# Fitting a minibinder to a GlcNAc-PI de-N-acetylase

The surface of this GlcNAc-PI de-N-acetylase from Alphaproteobacteria mixes charged, polar and hydrocarbon groups. To occupy a site on it, a binder must displace water, cover the hydrocarbon and find new partners for the polar atoms it buries, all while keeping its own fold. Here a 63-residue minibinder faces that problem. All the structures and effects described are computed, and none is measured.

The target sequence, which may be a single domain of the enzyme, is: MGSKKHIAAIMAHPDDEVLGCGGSLARLSRSGASVHIFILATGLTSRGPVDKASLLALKNQARSAANRLGATTIDFANFPDNSMDSVKLLDIVKQVESFLTKTKPDLIFTHHNGDINIDHDLTQRAVMTATRALPGTQPLDVLACEVSSSTEFGPANKRLQPHLYIRLTEDDVKAAIDALVCYEGEIRDWPHPRSAKALEHQLRLRGAECGVEAAEVFEVLRMVR

The starting binder is: GDDDDDDELLFAQVRPDPDNPGLYRVMGRFLDADGNTHTYVSPPVPADEVDDVYHEVAYRRRR

Predicted structure:
């Protein structure tokens, strides 16, 4: 982890990047890595001016959150929200490939495929397809995140496996919480699993599992050494 | 110079323009080959142009 220089987070929906890996993105950015966030499903089905204003507000909240994490960039595709299964998987893969060509990451965070949200599953599938390890490709680590209000509701036999913990400093925890609260229209009160308090409790619990004050946990989809 | 296109992006962000309500500016902060930083600030743009301007600043900026 300390030797990774180009980090990507490829997630389906705004705030998934914060809930799943926000502390780790802040940690890696503070260590000098470039961090690039790509959110796939921000498309609207409405053409009305109110829907455009709402989308711009959401994207600007995402840009504010990315700044609090120390991300280098945040970018968006226009796939339909909660309906990514209405488009060809190849179209999703092509958008991910274009992003990878621009950012050339050596580490990717993405969704877990045991998640109840179809957009999360399709996001991981597109990432794994786009990053298939053909001869001549760069070594690339790929990690699956847990995203509260989604990943933990998946079937018991498809739970995220805690293969890797990334230790967080108090500044990393603060950055993740500050980023989450940038999403003013999405923030929820405790005991909602997407609340700021729930996120902090999750980070503290995962830290306790490995003997530190705070951590994020990941399933390893691929790691090359 | 020819190498200005190779300046490293440190971050990019979008802010409402306080002088033009309803318009936005895109900012990029860059590090040149000499280790000096500079900031580009776009002209004010409407909401539906922000994404294109952000891409220009973050990925395809030229000086």
């Amino acid at each position: 982890m300390g030797s990774k220089k180009h980090i990507a987070a490829i997630m389906a929906h705004p705030d998934d990047e914060v809930l799943g890996c926000g502390g780790s993105l802040a940690r890696l950015s503070r260590s000098g890595a470039s961090v690039h966030i790509f959110i796939l499903a921000t498309g609207l089905t409405s053409r009305g001016p109110v829907d455009k204003a709402s989308l711009l507000a959401l994207k600007n909240q995402a840009r504010s959150a990315a700044n609090r994490l120390g991300a280098t960039t945040i970018d968006f595709a226009n796939f339909p929200d909660n309906s990514m299964d209405s488009v060809k998987l190849l179209d999703i893969v092509k958008q991910v490939e274009s992003f990878l060509t621009k950012t050339k990451p050596d580490l990717i965070f993405t969704h877990h495929n045991g998640d109840i949200n179809i957009d999360h599953d399709l996001t991981q599938r597109a990432v794994m397809t786009a990053t298939r390890a053909l001869p001549g490709t760069q070594p690339l680590d790929v990690l699956a995140c847990e995203v509260s209000s989604s990943t933990e509701f998946g079937p018991a036999n498809k739970r995220l496996q805690p293969h890797l913990y990334i230790r967080l400093t108090e500044d990393d925890v603060k950055a993740a919480i500050d980023a989450l609260v940038c999403y003013e229209g999405e923030i929820r009160d405790w005991p909602h699993p997407r609340s700021a308090k729930a996120l902090e409790h999750q980070l503290r619990l995962r830290g306790a599992e490995c003997g530190v004050e705070a951590a994020e946990v990941f399933e390893v989809l691929r790691m090359v050494r | 110079g020819d190498d200005d296109d190779d300046d490293e992006l440190l971050f990019a962000q979008v802010r409402p323009d306080p002088d033009n309500p309803g318009l936005y500016r895109v900012m990029g902060r860059f590090l040149d080959a000499d280790g000096n930083t500079h900031t580009y600030v776009s002209p004010p743009v409407p909401a539906d142009e922000v994404d294109d301007v952000y891409h220009e600043v973050a990925y395809r900026r030229r000086r």

Each mutant carries one or more replacements in the binder and is compared with the parent, the best design up to that point. The starting binder is the first parent, and it has no reliably predicted position on the target.

## The binder's strands and helix

The first mutant, A47R, lies in the binder's helix, and its predicted affinity declines relative to the parent. A methyl group gives way to a long, positively charged side chain. Neither design docks in a trustworthy way, so the loss cannot be traced to a contact, and Ala47 stays.

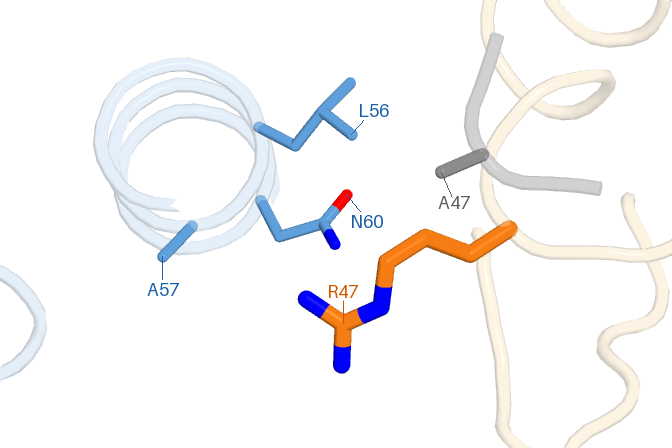
A47R is shown near target Leu56, Ala57 and Asn60, with the old side chain gray, the new one orange and the target's residues blue, as in the other close-ups. Only one of the repeated predictions is pictured each time, with dashes for its possible hydrogen bonds; the text follows the consensus of the predictions, so the two can differ.

The binder with L10M, in the first strand, is predicted to match the parent. Methionine is about as large as leucine and also nonpolar, though more flexible. The complex remains poorly defined, and the replacement is not kept.

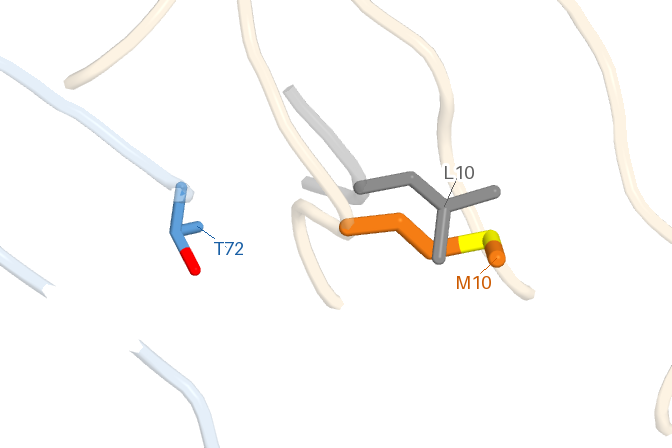
L10M is shown with target Thr72.

For L9E, one position earlier in the strand, the expected effect on affinity is detrimental. Glutamate brings another carboxylate next to the binder's very acidic N-terminus. Repulsion within the binder is conceivable, but there is no dependable interface to explain the result.

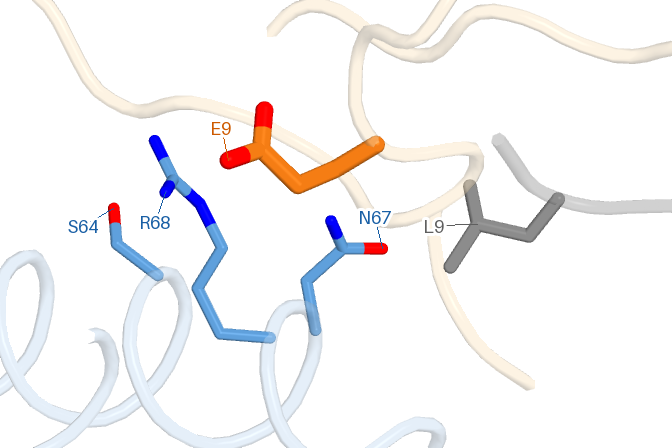
L9E is shown with target Ser64, Asn67 and Arg68, the parent laid onto the mutant's pose.

With D51W in the helix, computed affinity falls below the parent's. Tryptophan offers a broad surface for burial at the price of a negative charge. The binder still finds no definite site, so added bulk and lost charge cannot be told apart as causes.

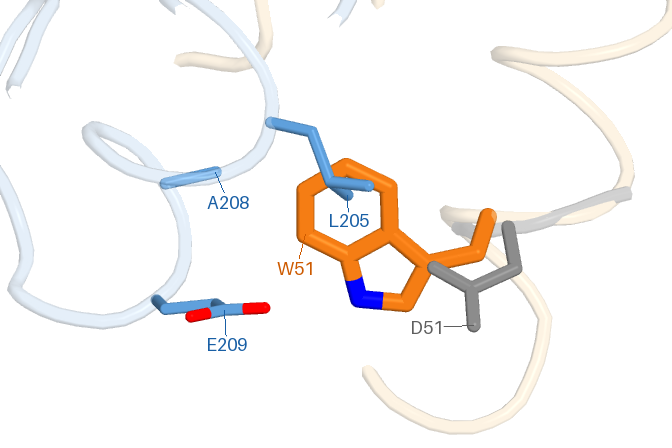
D51W is shown with target Leu205, Ala208 and Glu209, the parent superimposed on the mutant's pose.

The mutant L9Q/F11Q/Y59Q is predicted to underperform the parent. Two nonpolar side chains in the first strand and an aromatic one in the helix all become polar amides. Losing so much hydrocarbon could affect either folding or association, but the docking is uncertain and no one replacement can be blamed.

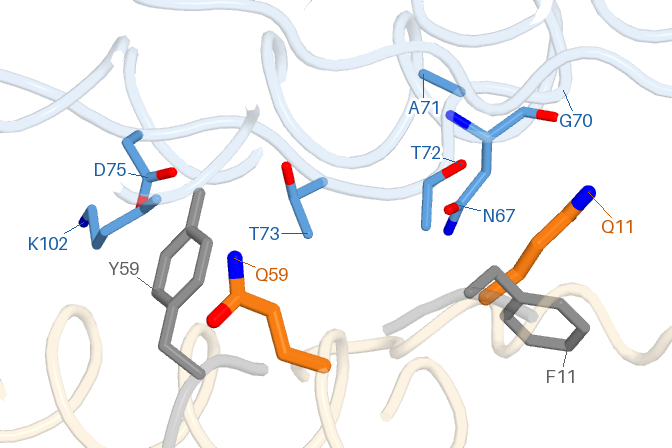
F11Q and Y59Q are shown with target Asn67, Gly70 through Thr73, Asp75 and Lys102.

The modelled effect of Y54E on affinity is unfavorable. This helix position exchanges an aromatic ring for a smaller, charged group that is costly to take out of water. No credible contacts are available on either side of the comparison, and the parent keeps Tyr54.

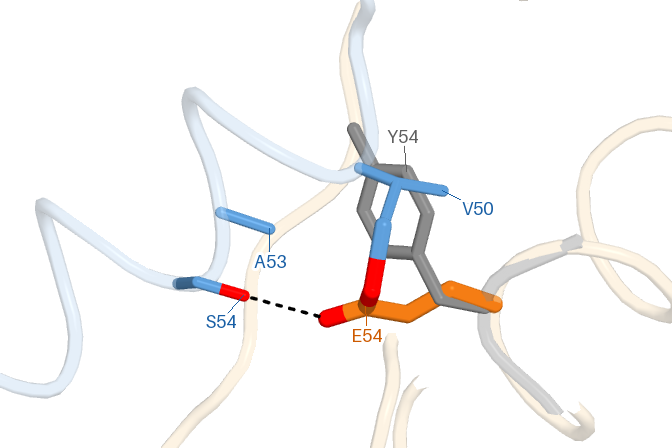
Y54E is shown with target Val50, Ala53 and Ser54, the parent laid onto the mutant's pose.

In silico, the affinity of L10I is on par with the parent's. Isoleucine moves the branch closer to the backbone, which generally suits a strand, yet the binder's placement stays unresolved. Together with L10M, this suggests that position 10 is indifferent among similar nonpolar side chains. Leu10 remains.

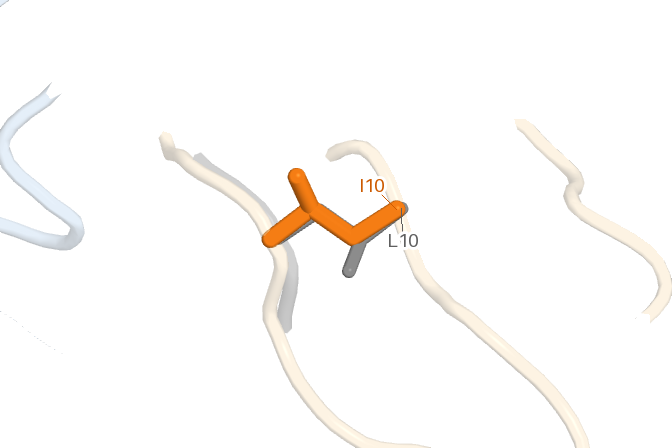
L10I is shown with no target residue close enough to draw.

The binder with L9Y/V14M/A58G is expected to bind more weakly than the parent. The first strand gains a ring and loses a β-branched residue, while the helix receives glycine, which tends to loosen helices. A less stable fold is one possible reading, though no firm complex supports it.

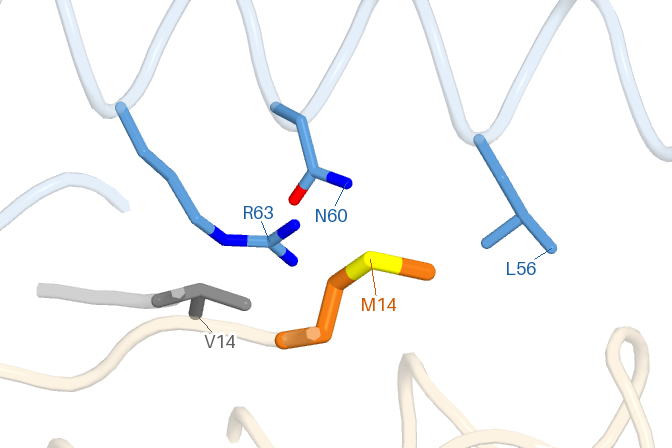
V14M is shown with target Leu56, Asn60 and Arg63.

For F11Y/V14R/A47D, the predicted effect is detrimental. The first strand acquires a hydroxyl and a positive charge, and the helix a negative charge. All three positions become more polar, but without a settled binding mode their contributions are unknown.

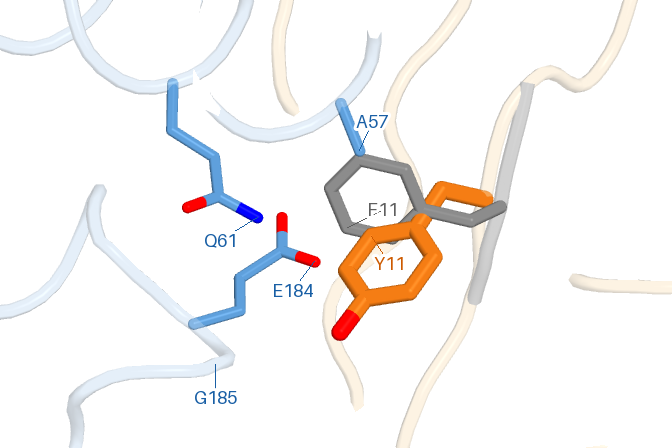
F11Y is shown with target Ala57, Gln61, Glu184 and Gly185, the parent superimposed on the mutant's pose.

Computed affinity drops with V14D/Y24F/Y59Q. Aspartate is a poor strand former at position 14, Tyr24 in the second strand loses its hydroxyl, and the helix loses the ring at position 59. Again there are no reliable contacts to interpret, and the starting binder remains the parent.

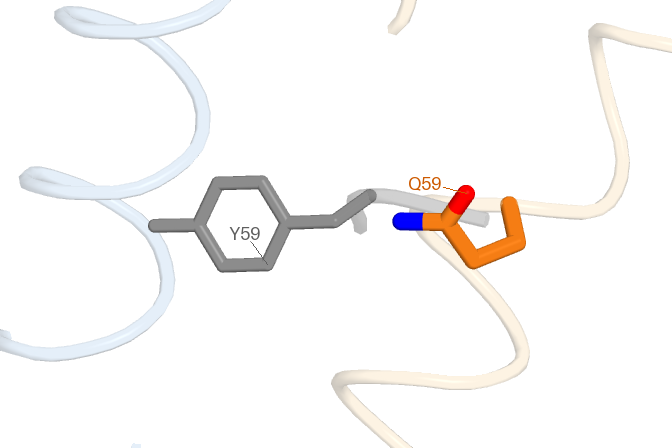
Y59Q is shown with the parent laid onto the mutant's pose and no target residue within drawing range.

## The first strand and the loop before it

The binder with A12V, in the first strand, is predicted to outbind the parent by a wide margin. Where the Ala12 design has no defined placement, this mutant settles on a specific site. The backbone of Val12 hydrogen-bonds to target Asn67, in a helix, and to the backbone of target Thr72, in the loop leading into a strand.

Alanine has the same backbone groups, so these bonds do not by themselves explain the gain. Valine's β-branched side chain favors an extended conformation, and it plausibly holds the strand in the shape needed for pairing. A side chain can thus help an interface by organizing the main chain. A12V becomes the parent.

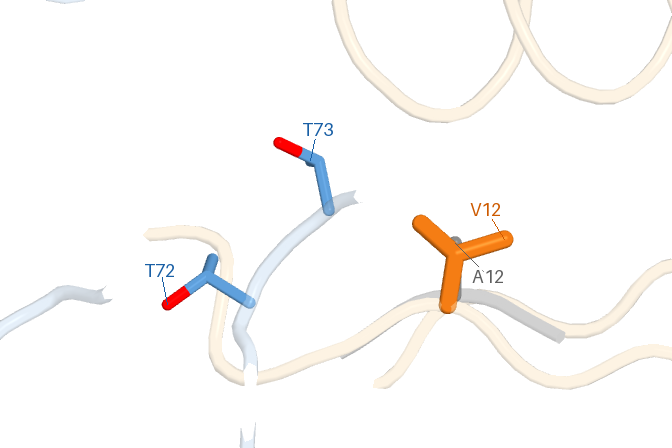
A12V is shown with target Thr72 and Thr73.

D5A, in the binder's acidic N-terminal loop, has no expected effect on affinity. Neither aspartate nor alanine makes lasting contact with the target, which probably explains why the charge is dispensable. The parent is unchanged.

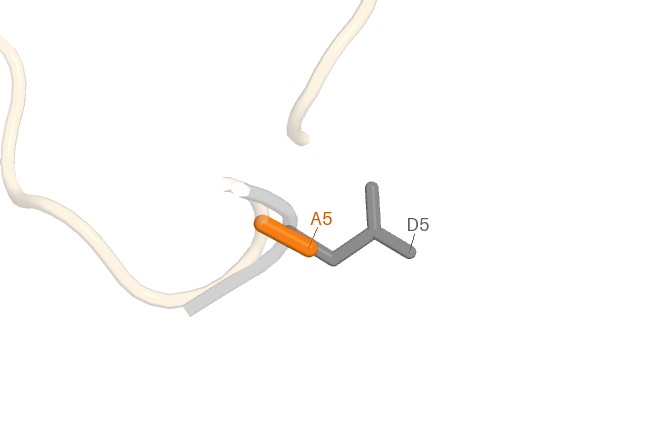
D5A is shown with no target residue near enough to include.

With F11M, beside Val12, modelled affinity improves over the parent. Phe11 only grazes target Ala71 and Thr72, whereas Met11 rests against target Asn67 and Gly70. Glycine has no side chain, so a neighbor can lie close to its backbone, and flexible methionine may follow this turn better than a rigid ring does. Glutamine and tyrosine appear here only in combinations on the undocked starting binder, so they say little about this fit. The new parent is A12V/F11M.

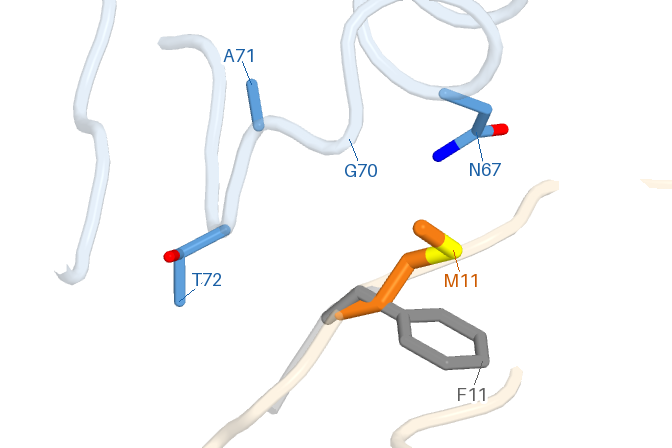
F11M is shown with target Asn67, Gly70, Ala71 and Thr72.

## The helix face and the neighboring strand

The mutant Y54R, in the binder's helix, is predicted to fall far short of the parent. Tyr54 lies against target Arg63 and Ile74 and hydrogen-bonds to the backbone of Ile74. With arginine in its place, the complex loses its defined arrangement altogether.

Tyrosine suits this spot because its ring can cover hydrocarbon while its hydroxyl satisfies a backbone group. Arginine would also bring a positive charge close to target Arg63. Since glutamate is unfavorable here too, albeit in the starting binder, loss of the tyrosine itself is a likelier common cause than the sign of the charge. Tyr54 stays.

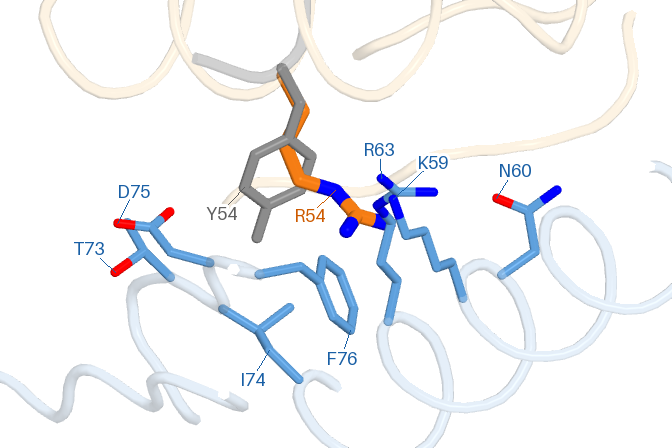
Y54R is shown with target Lys59, Asn60, Arg63 and Thr73 through Phe76, the mutant laid onto the parent's pose.

For Q13M/A47L/H55Q, the predicted effect on affinity is beneficial. In the strand, Met13 only brushes target Asn67, as Gln13 does. In the helix, Ala47 scarcely reaches target Leu56, whereas Leu47 nestles against both Leu56 and Asn60, and binder Asp48 now also meets Leu56. His55 hydrogen-bonds to target Lys102, and Gln55 keeps that partner while adding target Asp75.

Both helix replacements make chemical sense. Leucine supplies hydrocarbon to cover a target leucine, which the charged residues tried earlier at position 47 would do less well. Glutamine's amide can donate a hydrogen bond to aspartate and accept one from lysine. None of the three is tested alone, however, so the gain belongs to the set, and all are carried forward.

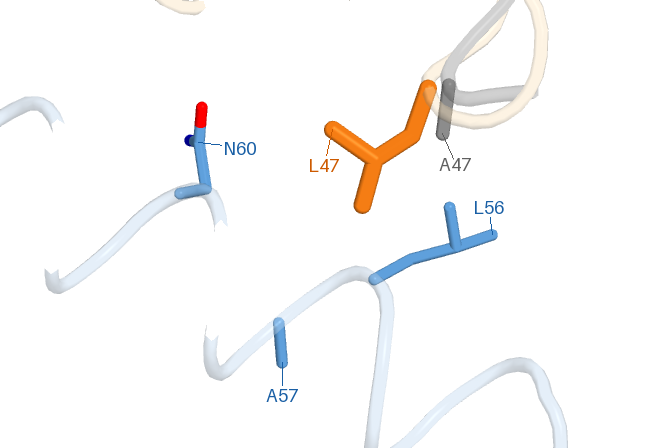
A47L is shown with target Leu56, Ala57 and Asn60.

With V14L/R15Y/V50I, computed affinity declines steeply relative to the parent. In the parent's strand, Val14 sits against target Arg63 and Arg15 lightly touches target Asn67, while Val50 in the helix just reaches Arg63. The mutant can no longer be placed with any certainty. Enlarging both valines may crowd Arg63, or losing the β-branch at position 14 may disturb the strand, but R15Y could equally contribute. The parent stands.

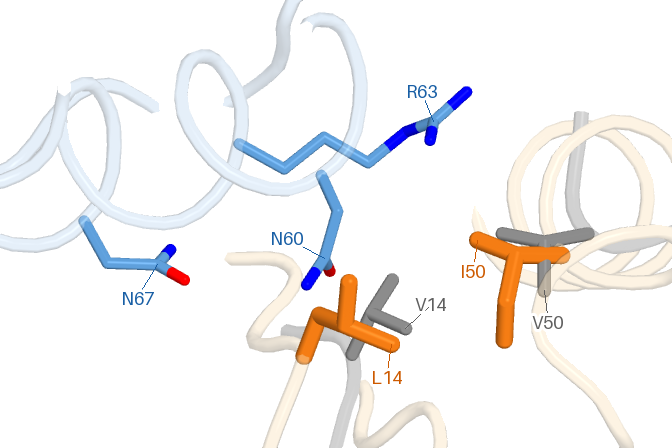
V14L and V50I are shown with target Asn60, Arg63 and Asn67.

## What this target wants from a binder

The best design overall is F11M/A12V/Q13M/A47L/H55Q. It is predicted to bind far better than the starting binder, through a well-defined interface.

Its sequence is: GDDDDDDELLMVMVRPDPDNPGLYRVMGRFLDADGNTHTYVSPPVPLDEVDDVYQEVAYRRRR

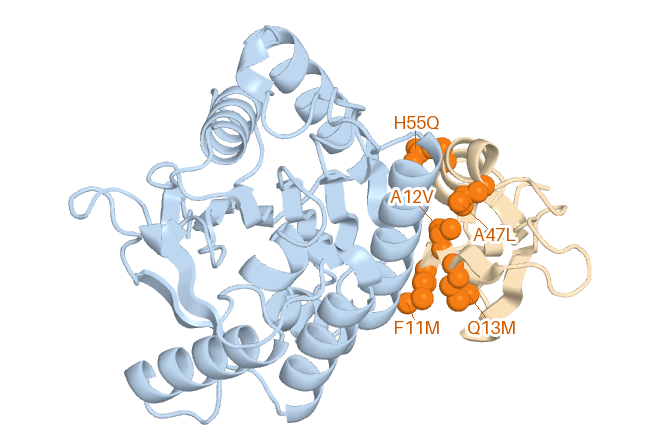
The whole final complex is shown with the target pale blue, the binder pale orange and the side chains that differ from the start as orange spheres.

The predictions favor a strand and a helix working together. The strand presents its backbone to target Asn67 and Thr72, helped by β-branched valine at binder position 12. Around it, flexible, nonpolar Met11 covers target Asn67 and Gly70, Leu9 rests on target Thr72, and compact Val14 meets target Arg63.

Along the helix, the models favor tyrosine at position 54, lying against target Arg63, Thr73 and Ile74 and bonding to the Ile74 backbone. Nonpolar Leu47, with Asp48 beside it, covers target Leu56, and acidic Asp51 forms salt bridges with target Lys59 and Arg63. Gln55 offers an amide to target Asp75 and Lys102, while Tyr59 packs against both and hydrogen-bonds to target Thr73 and Asp75. Support for Leu47 and Gln55 comes only from a combined mutant.

The predictions disfavor charge in place of Tyr54 and, on weaker evidence from the undocked starting binder, glutamate at 9, arginine at 47 and tryptophan at 51. Every combination that replaces Val14 or Tyr59 also fares worse, although neither position is isolated. The replacements tried at positions 5 and 10 are expected to make little difference.